The target is profilin from Neoheterodontei.

Target sequence: MSWDDHVKSLMKGPGMQMAGIFGMDGNPWAKSAGFNPSVPEVARLVRLVQGGDPGGEGITLCGIKYMYRSPADDGLLTVLSLGGEEKYVCNVCQSTKGVVLGVSLASSAGASREYMDKYKNYLKGIGY

Starting minibinder: SYSREEVIRLMGLTEEEYEGVLDLIREFDPEEMREFLRGTMAMNGISPEEQAAMIASLEEMAQ

The predicted pose of the binder on its target:
Amino acid sequence: MSWDDHVKSLMKGPGMQMAGIFGMDGNPWAKSAGFNPSVPEVARLVRLVQGGDPGGEGITLCGIKYMYRSPADDGLLTVLSLGGEEKYVCNVCQSTKGVVLGVSLASSAGASREYMDKYKNYLKGIGY
Amino acid sequence: SYSREEVIRLMGLTEEEYEGVLDLIREFDPEEMREFLRGTMAMNGISPEEQAAMIASLEEMAQ
């Protein structure tokens, strides 16, 4: 499967609005149309999901500020959007070689998190 | 306790983002929301003692 095929599969997740797969440095391997987080934005999320200091700039994606919680020990972090009438979560899942981002409606946060964790484990099982 | 203006300043929020925080406090599971607030406040250099007071103030203002 191509990385684009994996992103298409991520987009089938509950409430999924945008998705992407990135290297640990924050560079995109593939992403859904219109999902254009900057390299520094993704890199901060990678540092945070790894238990590190994300830096002083805070957590944003595509310029939208998110609140963050301590990541789960299994390489899973959930962040909540602050702006706009519609609220989103982004689930950040670290695989072996990269990170998977899924932005979903906040109303779908639990189901979306479960879907993302399963997909991350699938990627790890095939060597990524 | 903390005022609206103090929270906005200390957390680096816009007015819209502050209202977003109040909306989330009203809608999201309270303990999950406190975890998000603590993590975000720590990133902004707010001590655990200050975090507890700010969260209590936010919860009061969301009522």

Nothing here is measured in the laboratory: all structures and all effects on binding are computed predictions.

## Mutant 1: E17F

Q: Binder E17, in helix 2, packs against target K65 and L82 and forms a salt bridge with K65. What does E17F do?

A: It is predicted to diminish binding sharply, and the starting design remains the running best. The model cannot place the mutant reliably. Phenylalanine has no charge to offer the lysine, a likely reason.

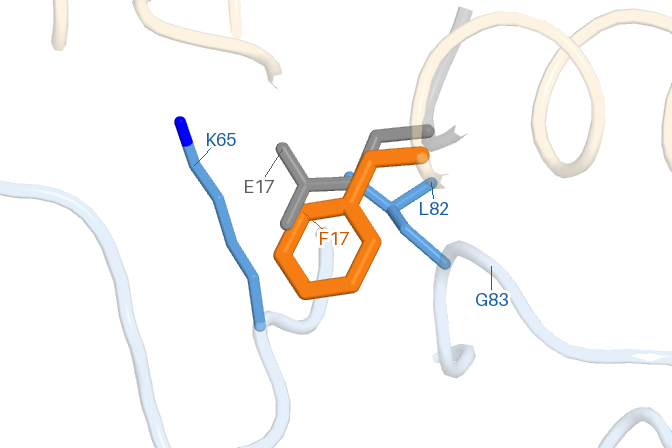
E17F beside target K65, L82 and G83, with the old side chain gray, the new one orange and target residues blue. Each close-up shows one of several predicted models, with close polar atoms joined by dashes; the discussion ignores those that don't recur across predictions.

## Mutant 2: F36I

Q: Binder F36, in helix 3, lies against target M67, Y68, R69, T78, V79 and L80. How does F36I fare?

A: Predicted binding is weaker, so the swap is dropped. No dependable pose emerges. Isoleucine is hydrophobic too, but probably cannot cover this broad patch as a flat ring does.

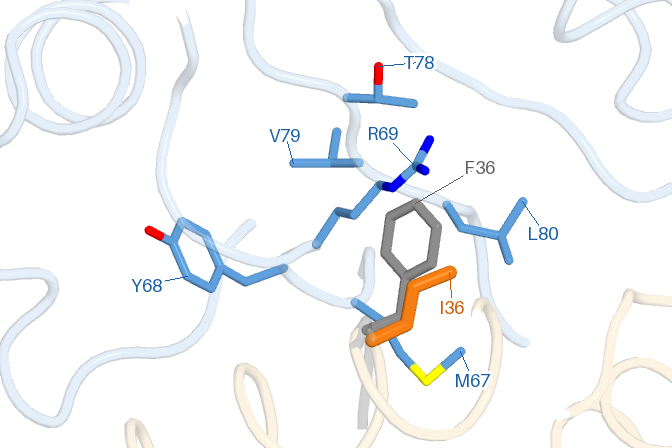
F36I with target M67, Y68, R69 and T78 to L80.

## Mutant 3: G39R

Q: Binder G39, in helix 3, only grazes target Y68. What follows from G39R?

A: The swap is predicted to be tolerated, without gain, and is not kept. R39 packs against target Y68 and R69, while binder V21 loses target L82 and binder M43 loses target I59. The gains and losses may cancel.

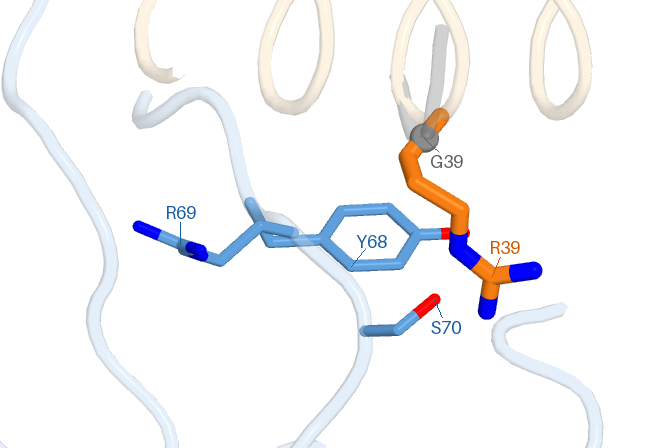
G39R near target Y68, R69 and S70.

## Mutant 4: G12N and L24S

Q: Binder G12, in a loop, makes a backbone hydrogen bond to target K65, and binder L24, in helix 2, rests on target K87. What happens with G12N and L24S together?

A: The mutant comes out far ahead in the prediction and becomes the running best. N12 keeps the backbone bond, and S24 just brushes target L80 and K87. Binder M33 gains target L80, while binder V21 leaves target L82. A smaller residue at 24 might let the helices settle differently, but neither swap can be credited alone.

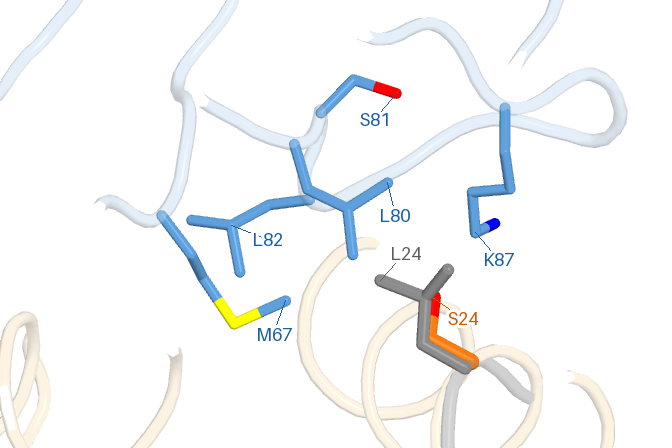
L24S near target M67, L80, S81, L82 and K87.

## Mutant 5: A52D

Q: Binder A52, in helix 4, has no lasting contact with the target. Does A52D matter?

A: Predicted binding is essentially unchanged, and A52 stays. The aspartate makes no stable contact either, so its charge presumably has little to act on.

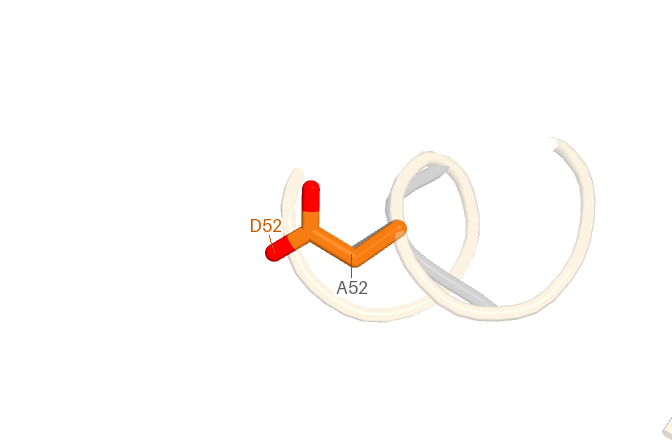
A52D, with no target residue close enough to draw.

## Mutant 6: E27Y and E32Q

Q: Binder E27, in helix 2, skims target K87, and binder E32, in helix 3, forms a salt bridge with target R69. What do E27Y and E32Q do?

A: The mutant is a poorer predicted binder and is set aside. Y27 only brushes target S107, and Q32 finds no steady partner. Binder T40 gains a backbone-to-backbone hydrogen bond with target Y68, which binder F36 stops touching. Losing the salt bridge with no new side-chain contact in return may be the cost, though either swap could be responsible.

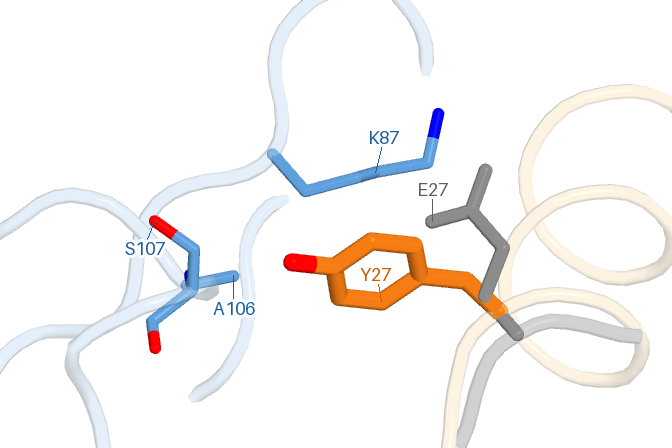
E27Y near target K87, A106 and S107.

## Mutant 7: E32W

Q: In the running best, binder E32 still pairs with target R69. What is the effect of E32W?

A: It is predicted to boost binding greatly, and joins G12N and L24S in the running best. W32 packs against target L80, V89 and A109. Covering this nonpolar patch with a large ring probably outweighs the lost salt bridge, something glutamine could not offer. The changes at binder T40 and F36 match those in mutant 6, so they are unlikely to explain the gain.

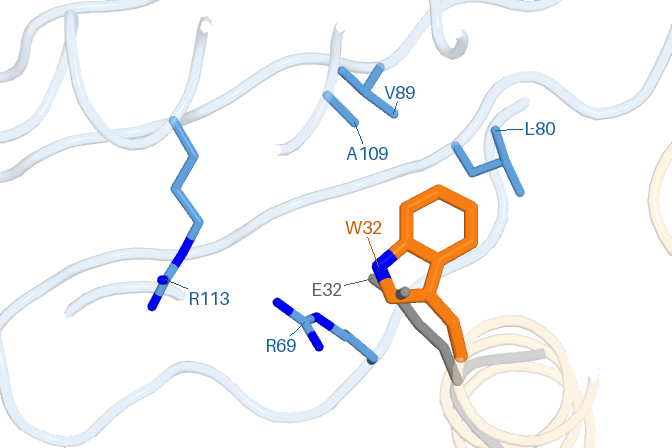
E32W with target R69, L80, V89, A109 and R113.

## Mutant 8: V21R and F36Y

Q: Binder V21, in helix 2, now touches target M67, and binder F36 covers target M67, R69, T78, V79 and L80. How do V21R and F36Y fare?

A: Predicted binding is much weaker, with no reliable pose, and both swaps are discarded. Each brings a polar group to a largely nonpolar surface, where burial may be costly, but their effects cannot be separated.

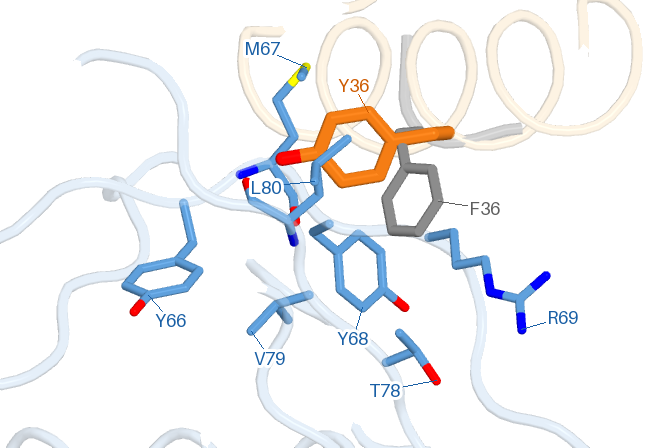
F36Y superimposed on the earlier complex, with target Y66 to R69 and T78 to L80.

## Mutant 9: E17R and M33A

Q: Binder E17 retains its salt bridge to target K65, and binder M33, in helix 3, leans on target L80. What comes of E17R with M33A?

A: The pair is predicted to be very damaging and is not kept. The binder's placement becomes uncertain. Arginine would put like charge beside the lysine, and alanine would shorten a hydrophobic contact; either or both could matter.

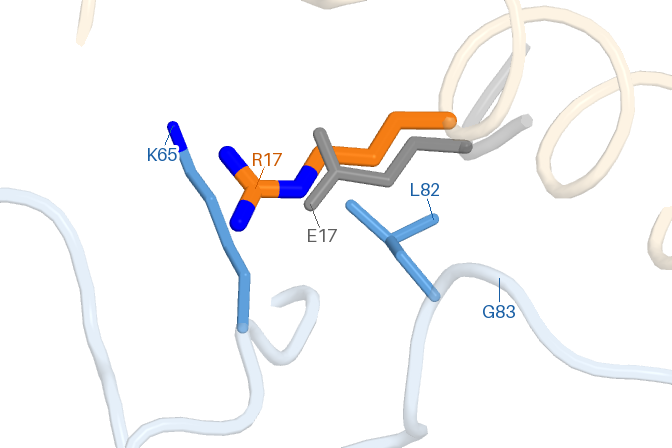
E17R beside target K65, L82 and G83.

## Mutant 10: E17L

Q: Besides its charge pairing with target K65, binder E17 packs against target L82. What does E17L do?

A: It comes out far behind in the prediction, so E17 stays. L17 still touches target L82, but the salt bridge is gone and the binder shifts. Binder N12 loses its bond to target K65, and binder L13 and E35 slip off target L82 and R69, respectively. New packing by binder E27 and F28 does not compensate. Together with E17F, this suggests that hydrophobic contact cannot replace the negative charge.

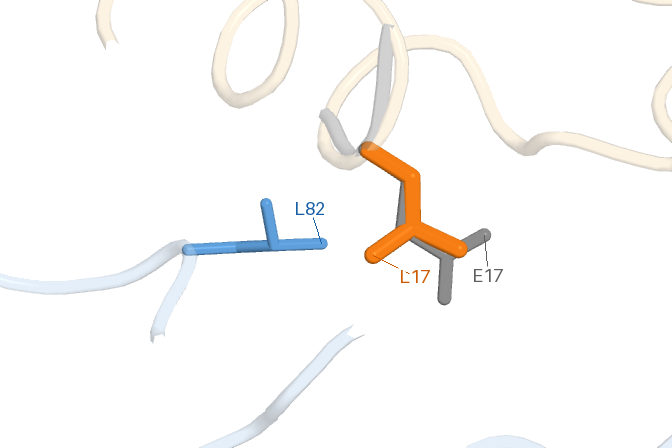
E17L near target L82, with the old binder superimposed.

## Mutant 11: E16N and F28M

Q: Binder E16, in helix 2, lightly touches target G83 and G84, and binder F28, in a loop, packs against target K87 and A106. What about E16N with F28M?

A: Predicted binding is weaker, and the running best stands. N16 grazes the same glycines, while M28 keeps target K87 but loses A106. That loss is a plausible cause, though this pair alone cannot show it.

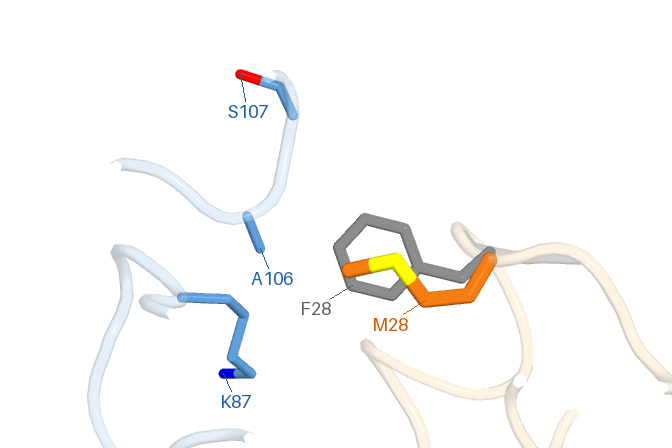
F28M with target K87, A106 and S107.

## Mutant 12: V21I

Q: Binder V21 sits against target M67. What does V21I change?

A: The mutant comes out level in the prediction and is not carried forward. I21 touches both target M67 and L82. There seems to be room for a slightly larger hydrophobic residue, but the extra contact brings no evident benefit.

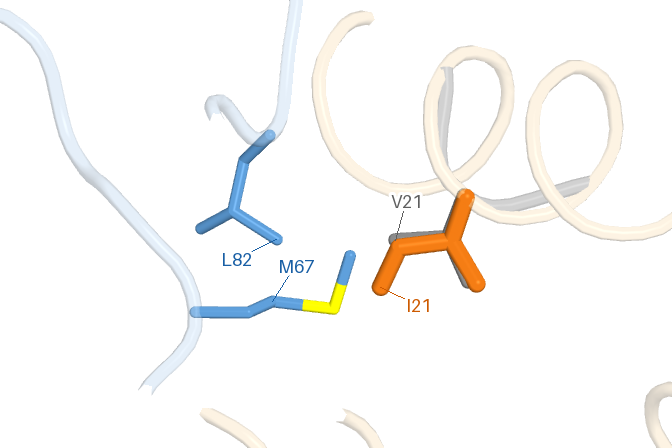
V21I with target M67 and L82.

## Mutant 13: E17R and F36L

Q: Binder E17 pairs with target K65, and binder F36 spans the patch around target M67 and L80. How do E17R and F36L fare together?

A: The mutant is a much poorer predicted binder and is dropped. The model settles on no trustworthy pose. Charge reversal and loss of the ring are both plausible causes, in line with the single swaps at these positions.

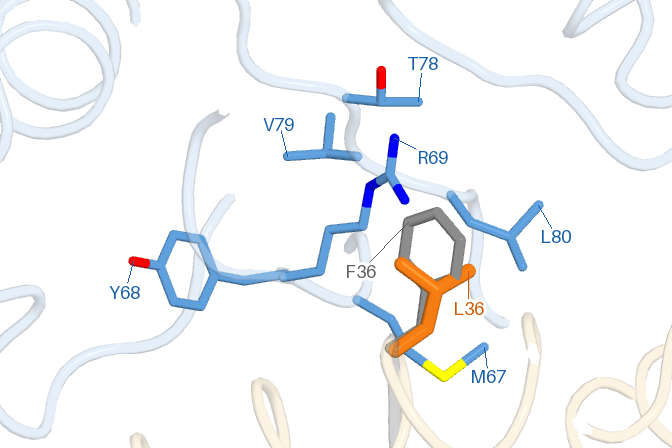
F36L superimposed on the earlier complex, with target M67 to R69 and T78 to L80.

## Mutant 14: F28M

Q: Binder F28 contacts target K87 and A106. What does F28M do on its own?

A: It is predicted to diminish binding, so F28 is retained. M28 packs against target L80 and K87 but again misses A106. This swap could thus account for mutant 11 without E16N. A rigid ring probably fits here better than a flexible chain.

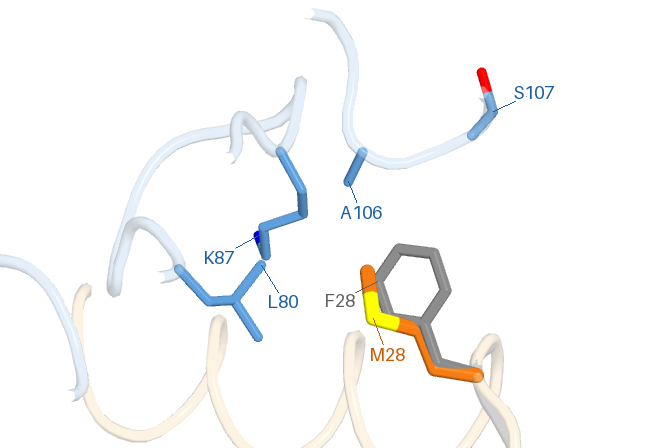
F28M with target L80, K87, A106 and S107.

## Mutant 15: T40K and M43E

Q: In helix 3, binder T40 touches target M67 and hydrogen-bonds to the backbone of target Y68, while binder M43 nestles against target P54, G56, G58, I59 and Y68. What follows from T40K and M43E?

A: Predicted binding is far weaker, and neither swap is kept. The binder shifts: K40 touches target M67 and R69 and still bonds to Y68, but without the backbone-to-backbone link. E43 leaves the methionine's site for target R69 and hydrogen bonds with target S70. Binder N12 and L13 also lose their contacts. A charge probably suits the methionine's nonpolar site poorly, though T40K may share the blame.

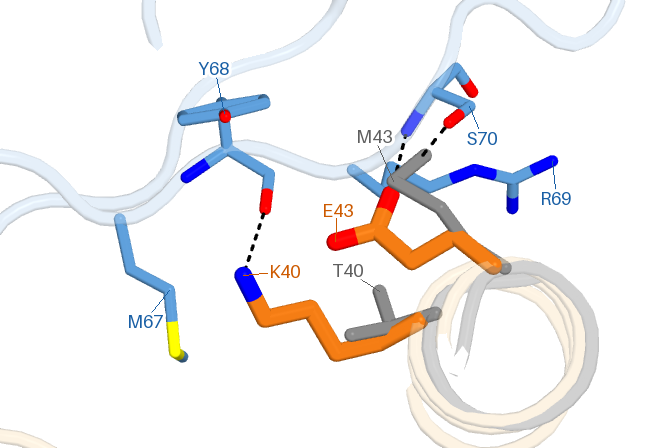
T40K and M43E near target M67 to S70, with the old binder superimposed.

## Mutant 16: E17Y and F36L

Q: Binder E17 meets target K65 and L82, and binder F36 lies over the target strands bearing M67 and L80. What do E17Y and F36L do?

A: The combination is predicted to be severely damaging and is discarded. No pose is well supported. Tyrosine cannot form the salt bridge and leucine lacks the broad ring, but their shares in the loss are unknown.

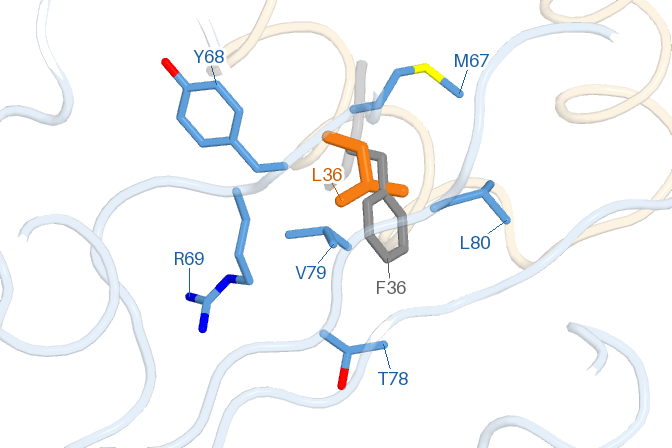
F36L with target M67 to R69 and T78 to L80.

## Mutant 17: V7I

Q: Binder V7, in helix 1, makes no persistent target contact. How does V7I fare?

A: It is predicted to be tolerated, with about the same binding, and V7 stays. I7 likewise has no steady partner on the target, which probably explains the indifference.

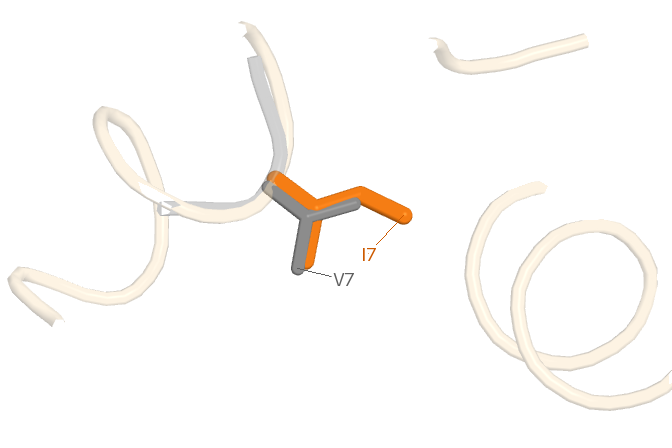
V7I, with no target residue near enough to show.

## What this target wants

The best design overall is mutant 7, which carries G12N, L24S and E32W. It is a far better predicted binder than the start, with a confidently modelled interface.

Final sequence: SYSREEVIRLMNLTEEEYEGVLDSIREFDPEWMREFLRGTMAMNGISPEEQAAMIASLEEMAQ

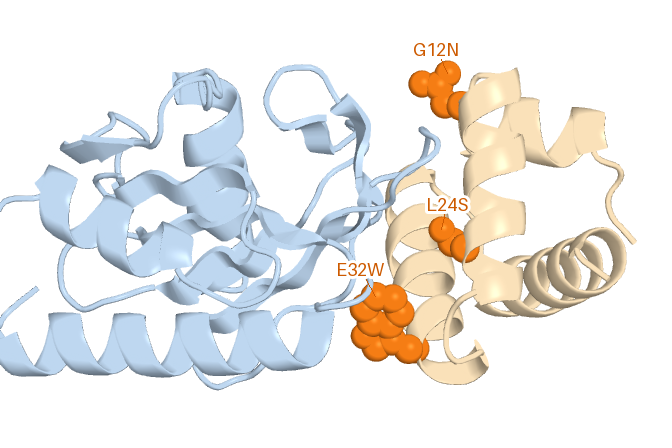
The final complex, with the target pale blue, the binder pale orange and the side chains that differ from the start as orange spheres.

The predictions favor aromatic rings at three binder positions: W32 on target L80, V89 and A109, F36 across the patch around target M67 and L80, and F28 against target K87 and A106. They also favor a negative charge at binder 17, facing target K65. N12 and S24 are favored as a pair.

Support appears to come from binder T40, bonded to the backbone of target Y68, and from hydrophobic M33 and M43, though these are varied only in combinations. Binder E35 keeps an untested salt bridge to target R69. Valine or isoleucine serves at binder 21, and the swaps tried at 7, 39 and 52 make little difference.

The predictions argue against removing or reversing the charge at 17, replacing the rings at 28 or 36 with aliphatic chains, and adding charges at 40 and 43 together.